The target was a bacterial dinitrogenase iron-molybdenum cofactor biosynthesis protein.

Target sequence: MLIGISIRGDHLDAPVDLRLGRAQMFLLVDSDTEQFKTLDPGAGQIQHGAGIQTAQMLLKAGVKAVISGDCGPKAFQVFQAAQVPLYSVTGGTAREALAAWRRQELPVIGQPGGMGHA

Starting nanobody, numbered sequentially along the chain: QVQLQESGGGLVQAGGSLTLSCAVSGLTVSTTDMGWFRQAPGKEREFVAAIYSSGGSTYYTDSVKGRFTISRDNAKNTVFLQMNSLKPEDTAVYYCAADRISGKGFTRTEVFYGYWGQGTQVTVSS

Predicted structure:
Amino acid sequence: MLIGISIRGDHLDAPVDLRLGRAQMFLLVDSDTEQFKTLDPGAGQIQHGAGIQTAQMLLKAGVKAVISGDCGPKAFQVFQAAQVPLYSVTGGTAREALAAWRRQELPVIGQPGGMGHA
Amino acid sequence: QVQLQESGGGLVQAGGSLTLSCAVSGLTVSTTDMGWFRQAPGKEREFVAAIYSSGGSTYYTDSVKGRFTISRDNAKNTVFLQMNSLKPEDTAVYYCAADRISGKGFTRTEVFYGYWGQGTQVTVSS
């Protein structure tokens, strides 16, 4: 399935970016083959609503799950309405996050967490 | 609205050649990762070939490498699959597919392809 992971960098060994709405980059990875693309969310060019636009971009790309550190309330609502689960990590690389996700070790975010902009 | 329409399938003898075409509307093939997939009877759909928007590089699954060539005509917004030295195991429905999003990377799995044609039948007789 297609997994979106917020990262700082451009490959599986990049560190996870813990803020979904302000992430530098997303890794779009096939969980079965580990083939991936990067998606620049353009969040730095948007002063408000960056989290909503990022969520909409990820949904349009066809992600079935997202791995990040936290999620603003407006972005969370977009993912919840689309029935796309959010998984939480506290650090490490995208590769480590994907491995933990496969082992079912990542908690699902059940409510919005951050005080950030959406 | 994105539409992909395959043509050029048919019946051909082993050792023969066919050219498949994919007419695309609603997106620009020169800036989109484009691919061909196929599904043989009783099998899962499998990757065949891709032409990537970045630099126009190509990739082929091992079983067709050296026999098949993917190409595009940007002025006609059309993608092609030239199939030479056809074998009975090439018998399948062939699908044209387009990537959902213009990201960076070279992918060969159908999870990245959000737009699909209806398919065209290729039958290779021995």

Binding was never measured; all structures and outcomes are computed predictions.

The first design combined R100Y and G105S in the binder's CDR3 loop, and predicted binding fell sharply. Arg100 had hydrogen-bonded to the backbone of target Ala61 and rested against Ala61 and Gly62, while Gly105 only grazed target Phe36 and Lys37. No reliable complex emerged, and the effects of the two swaps could not be separated.

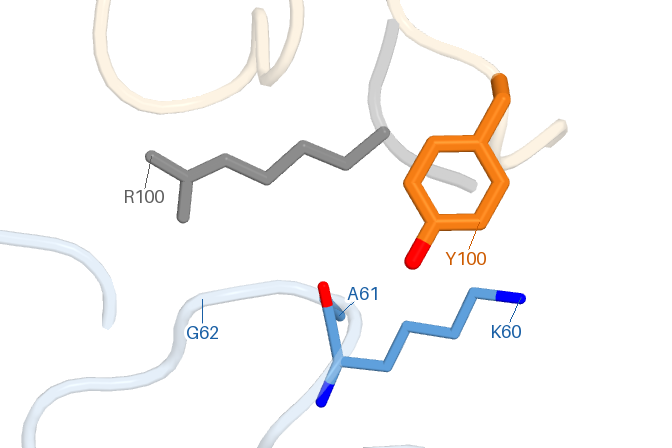
R100Y overlaid on the earlier pose near target Lys60, Ala61 and Gly62, with the old side chain gray, the new one orange and target residues blue. Throughout, dashed lines are the polar contacts of just the one model drawn; the text counts only contacts that most of the models share.

D99E in CDR3 gave a likely better binder than the starting sequence. Glu99 kept the salt bridge that Asp99 had made with target Lys37, and its extra methylene may have let the charges meet more comfortably. This design became the parent sequence, the base for further swaps.

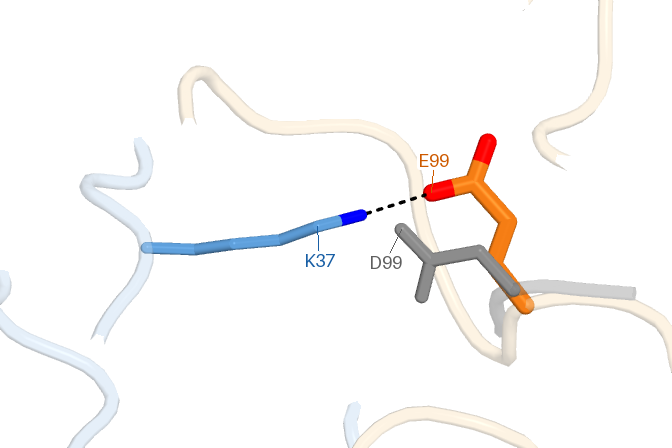
D99E beside target Lys37.

The CDR3 swaps R108S and T109S improved predicted affinity. Ser108 retained the backbone hydrogen bond to target Gln35 and added one through its side chain. Ser109 kept the hydrogen bond to target Asp30 and lay against that residue instead of Thr33 and Gln35. Small hydroxyl side chains appeared to suit this polar patch, and both swaps were carried forward.

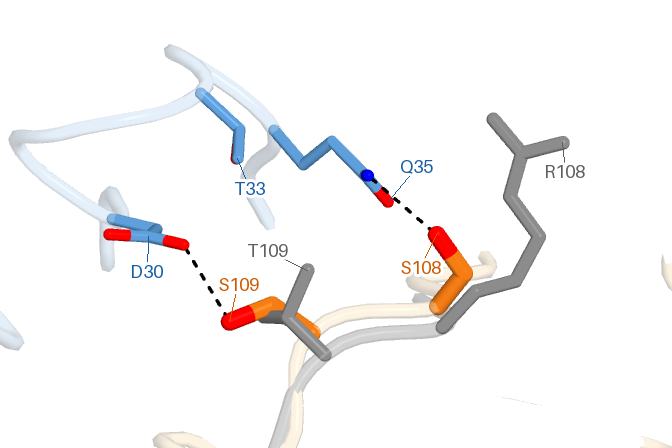
R108S and T109S with target Asp30, Thr33 and Gln35.

After E99R and F112I, the modelled binder held the target far more loosely than the parent sequence did, with no dependable placement. Phe112 in CDR3 had nestled among target Leu2, Leu28, Val29, Gln35, Phe36 and Lys37. Isoleucine may have filled that site poorly, while Arg99 replaced an acidic partner of Lys37 with a like charge.

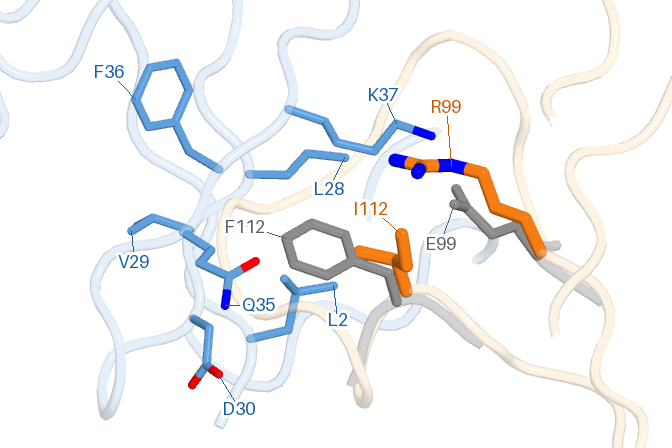
E99R and F112I overlaid on the earlier pose near target Leu2, Leu28, Phe36 and Lys37.

The design with Y52W and F112E showed a large loss in computed affinity. Tyr52 in CDR2 had only brushed target Lys37, so exchanging the well-packed Phe112 ring for a charge seemed the likelier cause, although the complex was too uncertain to interpret.

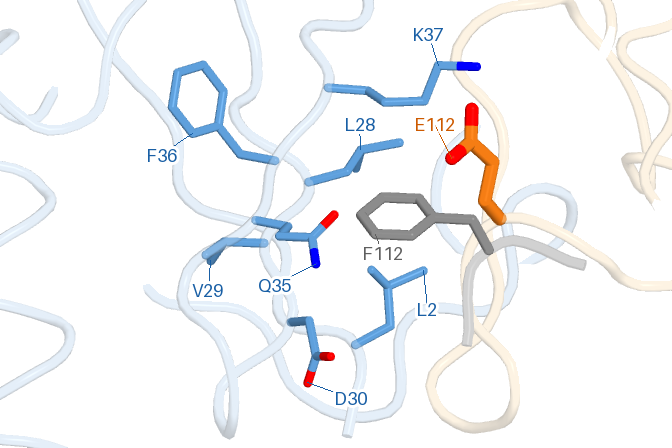
F112E overlaid on the earlier pose near target Leu2, Leu28, Val29 and Phe36.

For E99V with V111K, predicted binding went down. Val99 lost the salt bridge and scarcely reached target Lys37. In CDR3, Val111 had contacted target Leu2 and Asp30, whereas Lys111 lay against Met1 and Asp30 and formed salt bridges with Asp30 and Asp32. The new charge pairs apparently did not make up for what was lost.

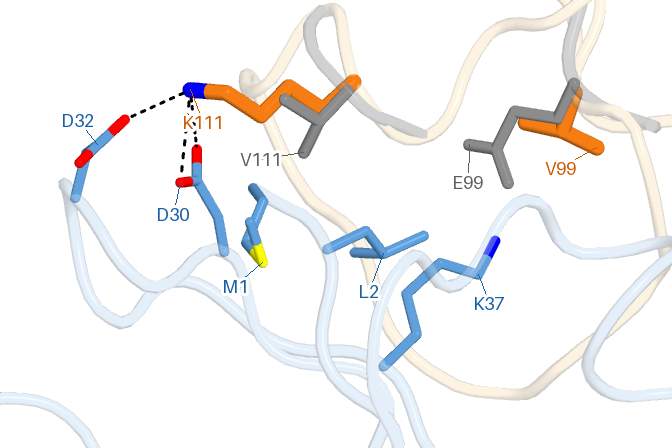
E99V and V111K with target Met1, Leu2, Asp30, Asp32 and Lys37.

K104T with V111K gave a binder likely on par with the parent sequence, which was retained. Lys111 again paired with target Asp30 and Asp32, and Thr104 in CDR3 preserved the backbone hydrogen bond to target Thr38. Since Lys111 was tolerated here, E99V probably explained the preceding loss.

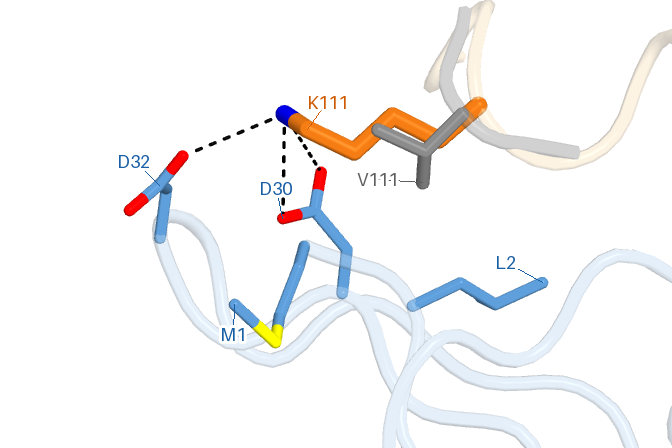
V111K with target Met1, Leu2, Asp30 and Asp32.

K104T alone left predicted affinity essentially unchanged and was not kept. The bond to target Thr38 joined backbone to backbone, so it plausibly had no need of the lysine side chain. By comparison, V111K had added no evident benefit despite its salt bridges.

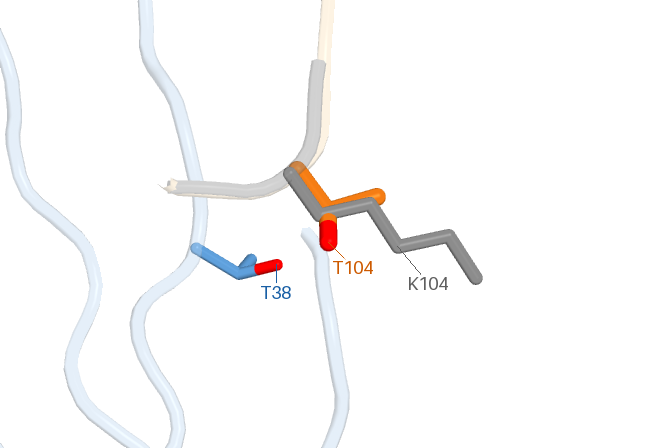
K104T beside target Thr38.

After D33G and I101K, the binder's predicted hold was much weaker. Asp33 in CDR1 had formed a salt bridge with target Lys37, and Ile101 in CDR3 had leaned on the target's helical residues Met57, Lys60 and Ala61. Neither replacement maintained contact. Lysine may have been a poor match for a largely nonpolar patch bordered by another lysine.

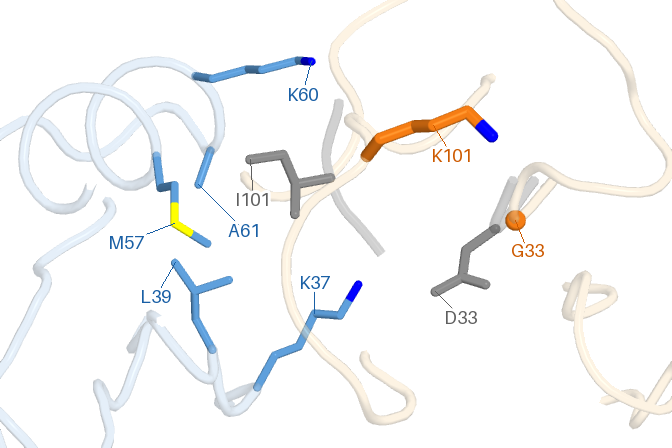
D33G and I101K with target Lys37, Leu39, Met57, Lys60 and Ala61.

The design with I101F and S109M suffered a large loss in computed affinity and could not be placed reliably. Phenylalanine may have been too bulky against the target helix, and methionine lacked the hydroxyl that Ser109 had offered target Asp30. Either swap could have been responsible.

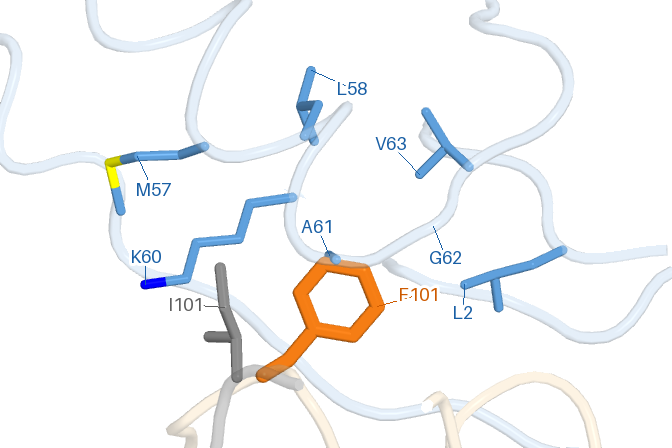
I101F overlaid on the earlier pose near target Met57, Leu58, Lys60 and Ala61.

For K104Q, predicted binding was flat, and the parent sequence stayed. Glutamine, like threonine, preserved the main-chain hydrogen bond to target Thr38, again suggesting that this side chain mattered little.

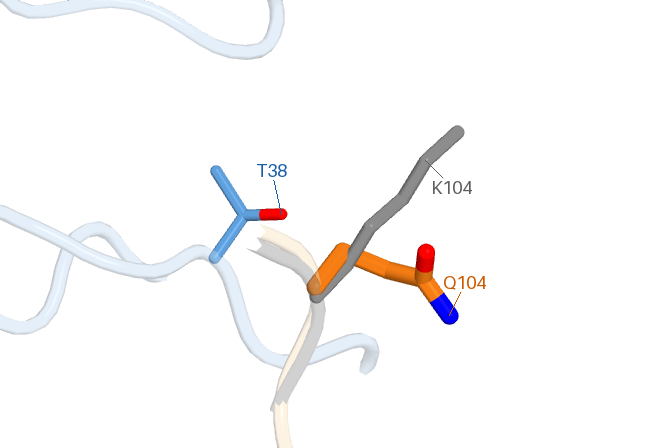
K104Q beside target Thr38.

D33R gave a likely poorer binder than the parent sequence. In place of a salt bridge, Arg33 put a positive charge close to target Lys37, and the binder's Glu99 lost its packing against that lysine. Repulsion was a plausible cause.

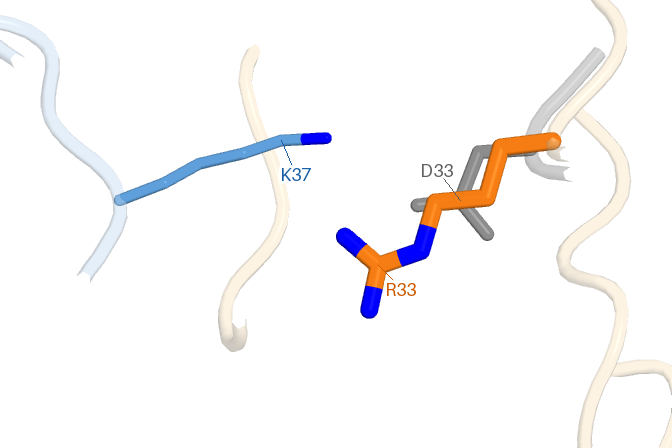
D33R beside target Lys37.

G103E in CDR3 greatly weakened predicted affinity. Gly103 had made only light contact with target Lys37 and Thr38. Glu103 pressed against target Leu28 and Lys37, while the binder's Ile101 lost touch with target Met57. These contacts did not readily explain so large a loss, though the loop may have needed glycine's small size or flexibility.

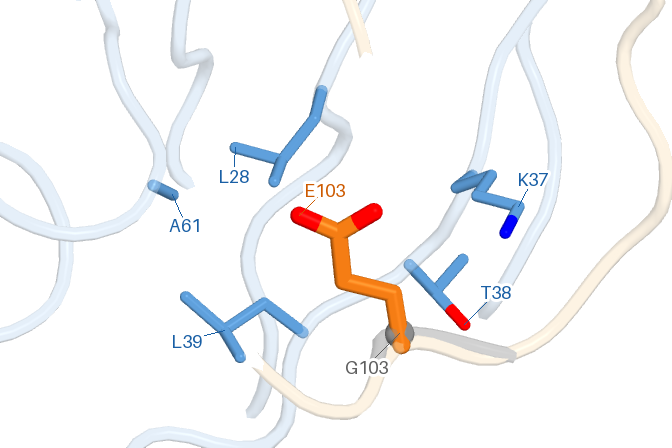
G103E with target Leu28, Lys37, Thr38, Leu39 and Ala61.

After G103P and F112N, the modelled binder gripped the target far more loosely, and its position was uncertain. Proline would restrict the backbone where glycine had been flexible, and the small, polar asparagine could hardly reproduce the broad packing of Phe112. Neither effect was isolated.

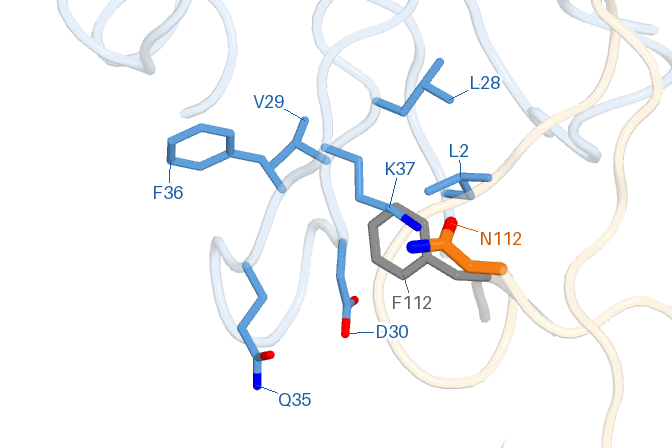
F112N overlaid on the earlier pose near target Leu2, Leu28, Val29 and Phe36.

The D33Q design showed no appreciable change in computed affinity and was not adopted. Gln33 replaced the salt bridge to target Lys37 with a hydrogen bond. A negative charge thus seemed dispensable at binder position 33, although a positive one had been unfavorable.

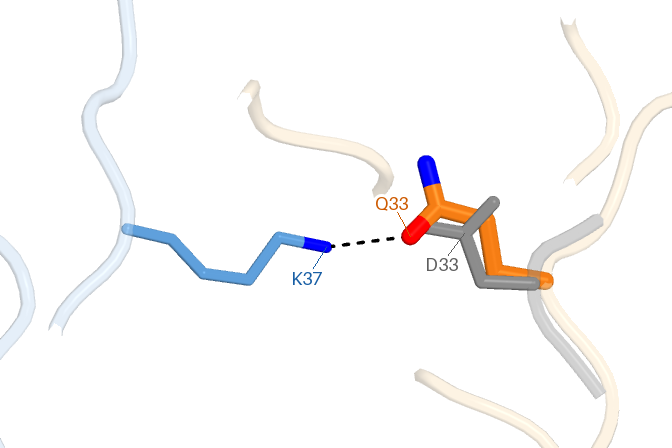
D33Q beside target Lys37.

For D33W with S108T, predicted binding went up, and this design became the parent sequence. Trp33 gave up the salt bridge and only skimmed target Lys37, Thr108 kept the backbone and side-chain hydrogen bonds to target Gln35, and Phe112 regained contact with target Asp30. The contacts did not clearly explain the gain. Threonine's branched side chain may have steadied the loop, but neither swap was tested alone.

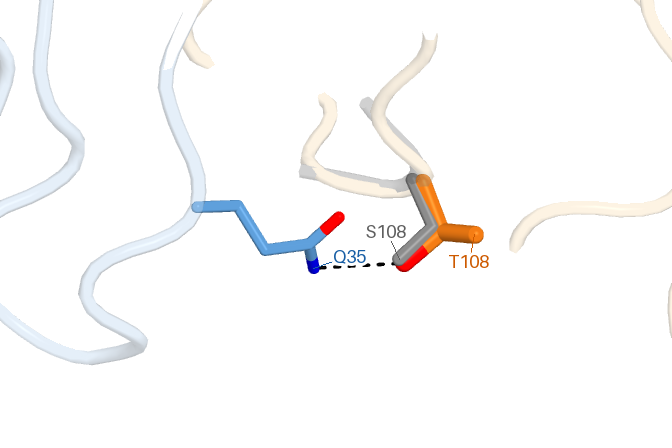
S108T beside target Gln35.

V111G gave a binder predicted to be far poorer than the parent sequence, with no trustworthy bound structure. Glycine removed the side chain that had rested on target Leu2 and Asp30 and may also have loosened the loop. Given the earlier tolerance of lysine, the position seemed to need some packing, though not necessarily from valine.

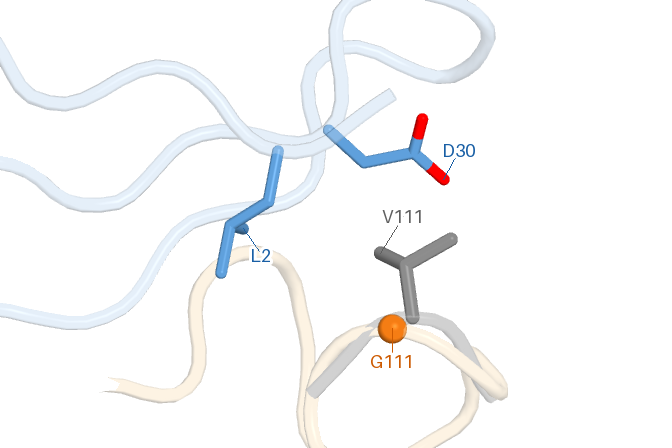
V111G overlaid on the earlier pose near target Leu2 and Asp30.

T108H with V111Y severely weakened predicted affinity and left the binding mode unresolved. Histidine may have disrupted the hydrogen bonding of Thr108 to target Gln35, or tyrosine may have crowded the space beside target Leu2 and Asp30.

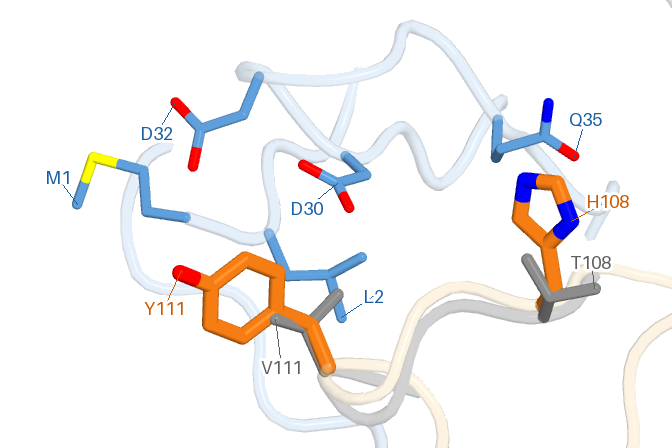
T108H and V111Y with target Met1, Leu2, Asp30, Asp32 and Gln35.

The best design overall carried D33W, D99E, R108T and T109S relative to the starting nanobody and was predicted to bind far better, with a confidently modelled interface.

Final sequence: QVQLQESGGGLVQAGGSLTLSCAVSGLTVSTTWMGWFRQAPGKEREFVAAIYSSGGSTYYTDSVKGRFTISRDNAKNTVFLQMNSLKPEDTAVYYCAAERISGKGFTTSEVFYGYWGQGTQVTVSS

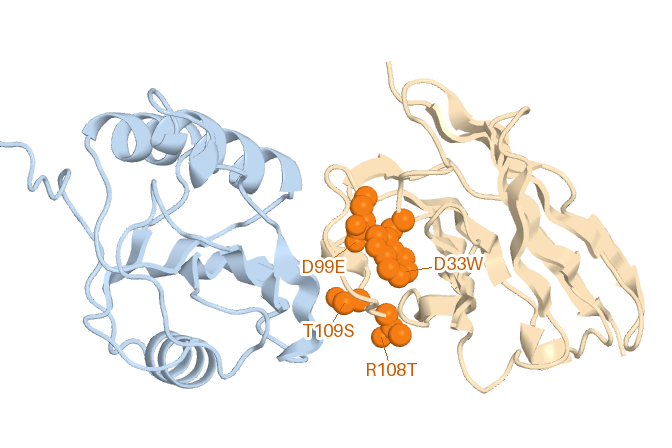
The final complex, with the target pale blue, the binder pale orange and side chains that differ from the start as orange spheres.

The predictions favored an interface carried by CDR3 across the target's strands and adjacent helix. At its center, Phe112 sat among target Leu2, Leu28, Val29 and Phe36, and the acidic Glu99 paired with target Lys37. Medium-sized aliphatic side chains suited the flanks, with Ile101 against target Leu39, Lys60 and Ala61, and Val111 against target Leu2 and Asp30. The small hydroxyl residues Thr108 and Ser109 served target Gln35 and Asp30, and Arg100 rested on target Lys60. Binder position 104 bonded through its backbone and accepted lysine, threonine or glutamine, while position 33 could carry neutral glutamine or tryptophan.

The predictions argued against arginine at binder position 33, glutamate in place of Gly103 and glycine at 111. Designs that removed the acid at 99, replaced Arg100, Ile101 or Phe112, or put histidine at 108 or methionine at 109 also fared worse, although each of those swaps was tested only alongside another.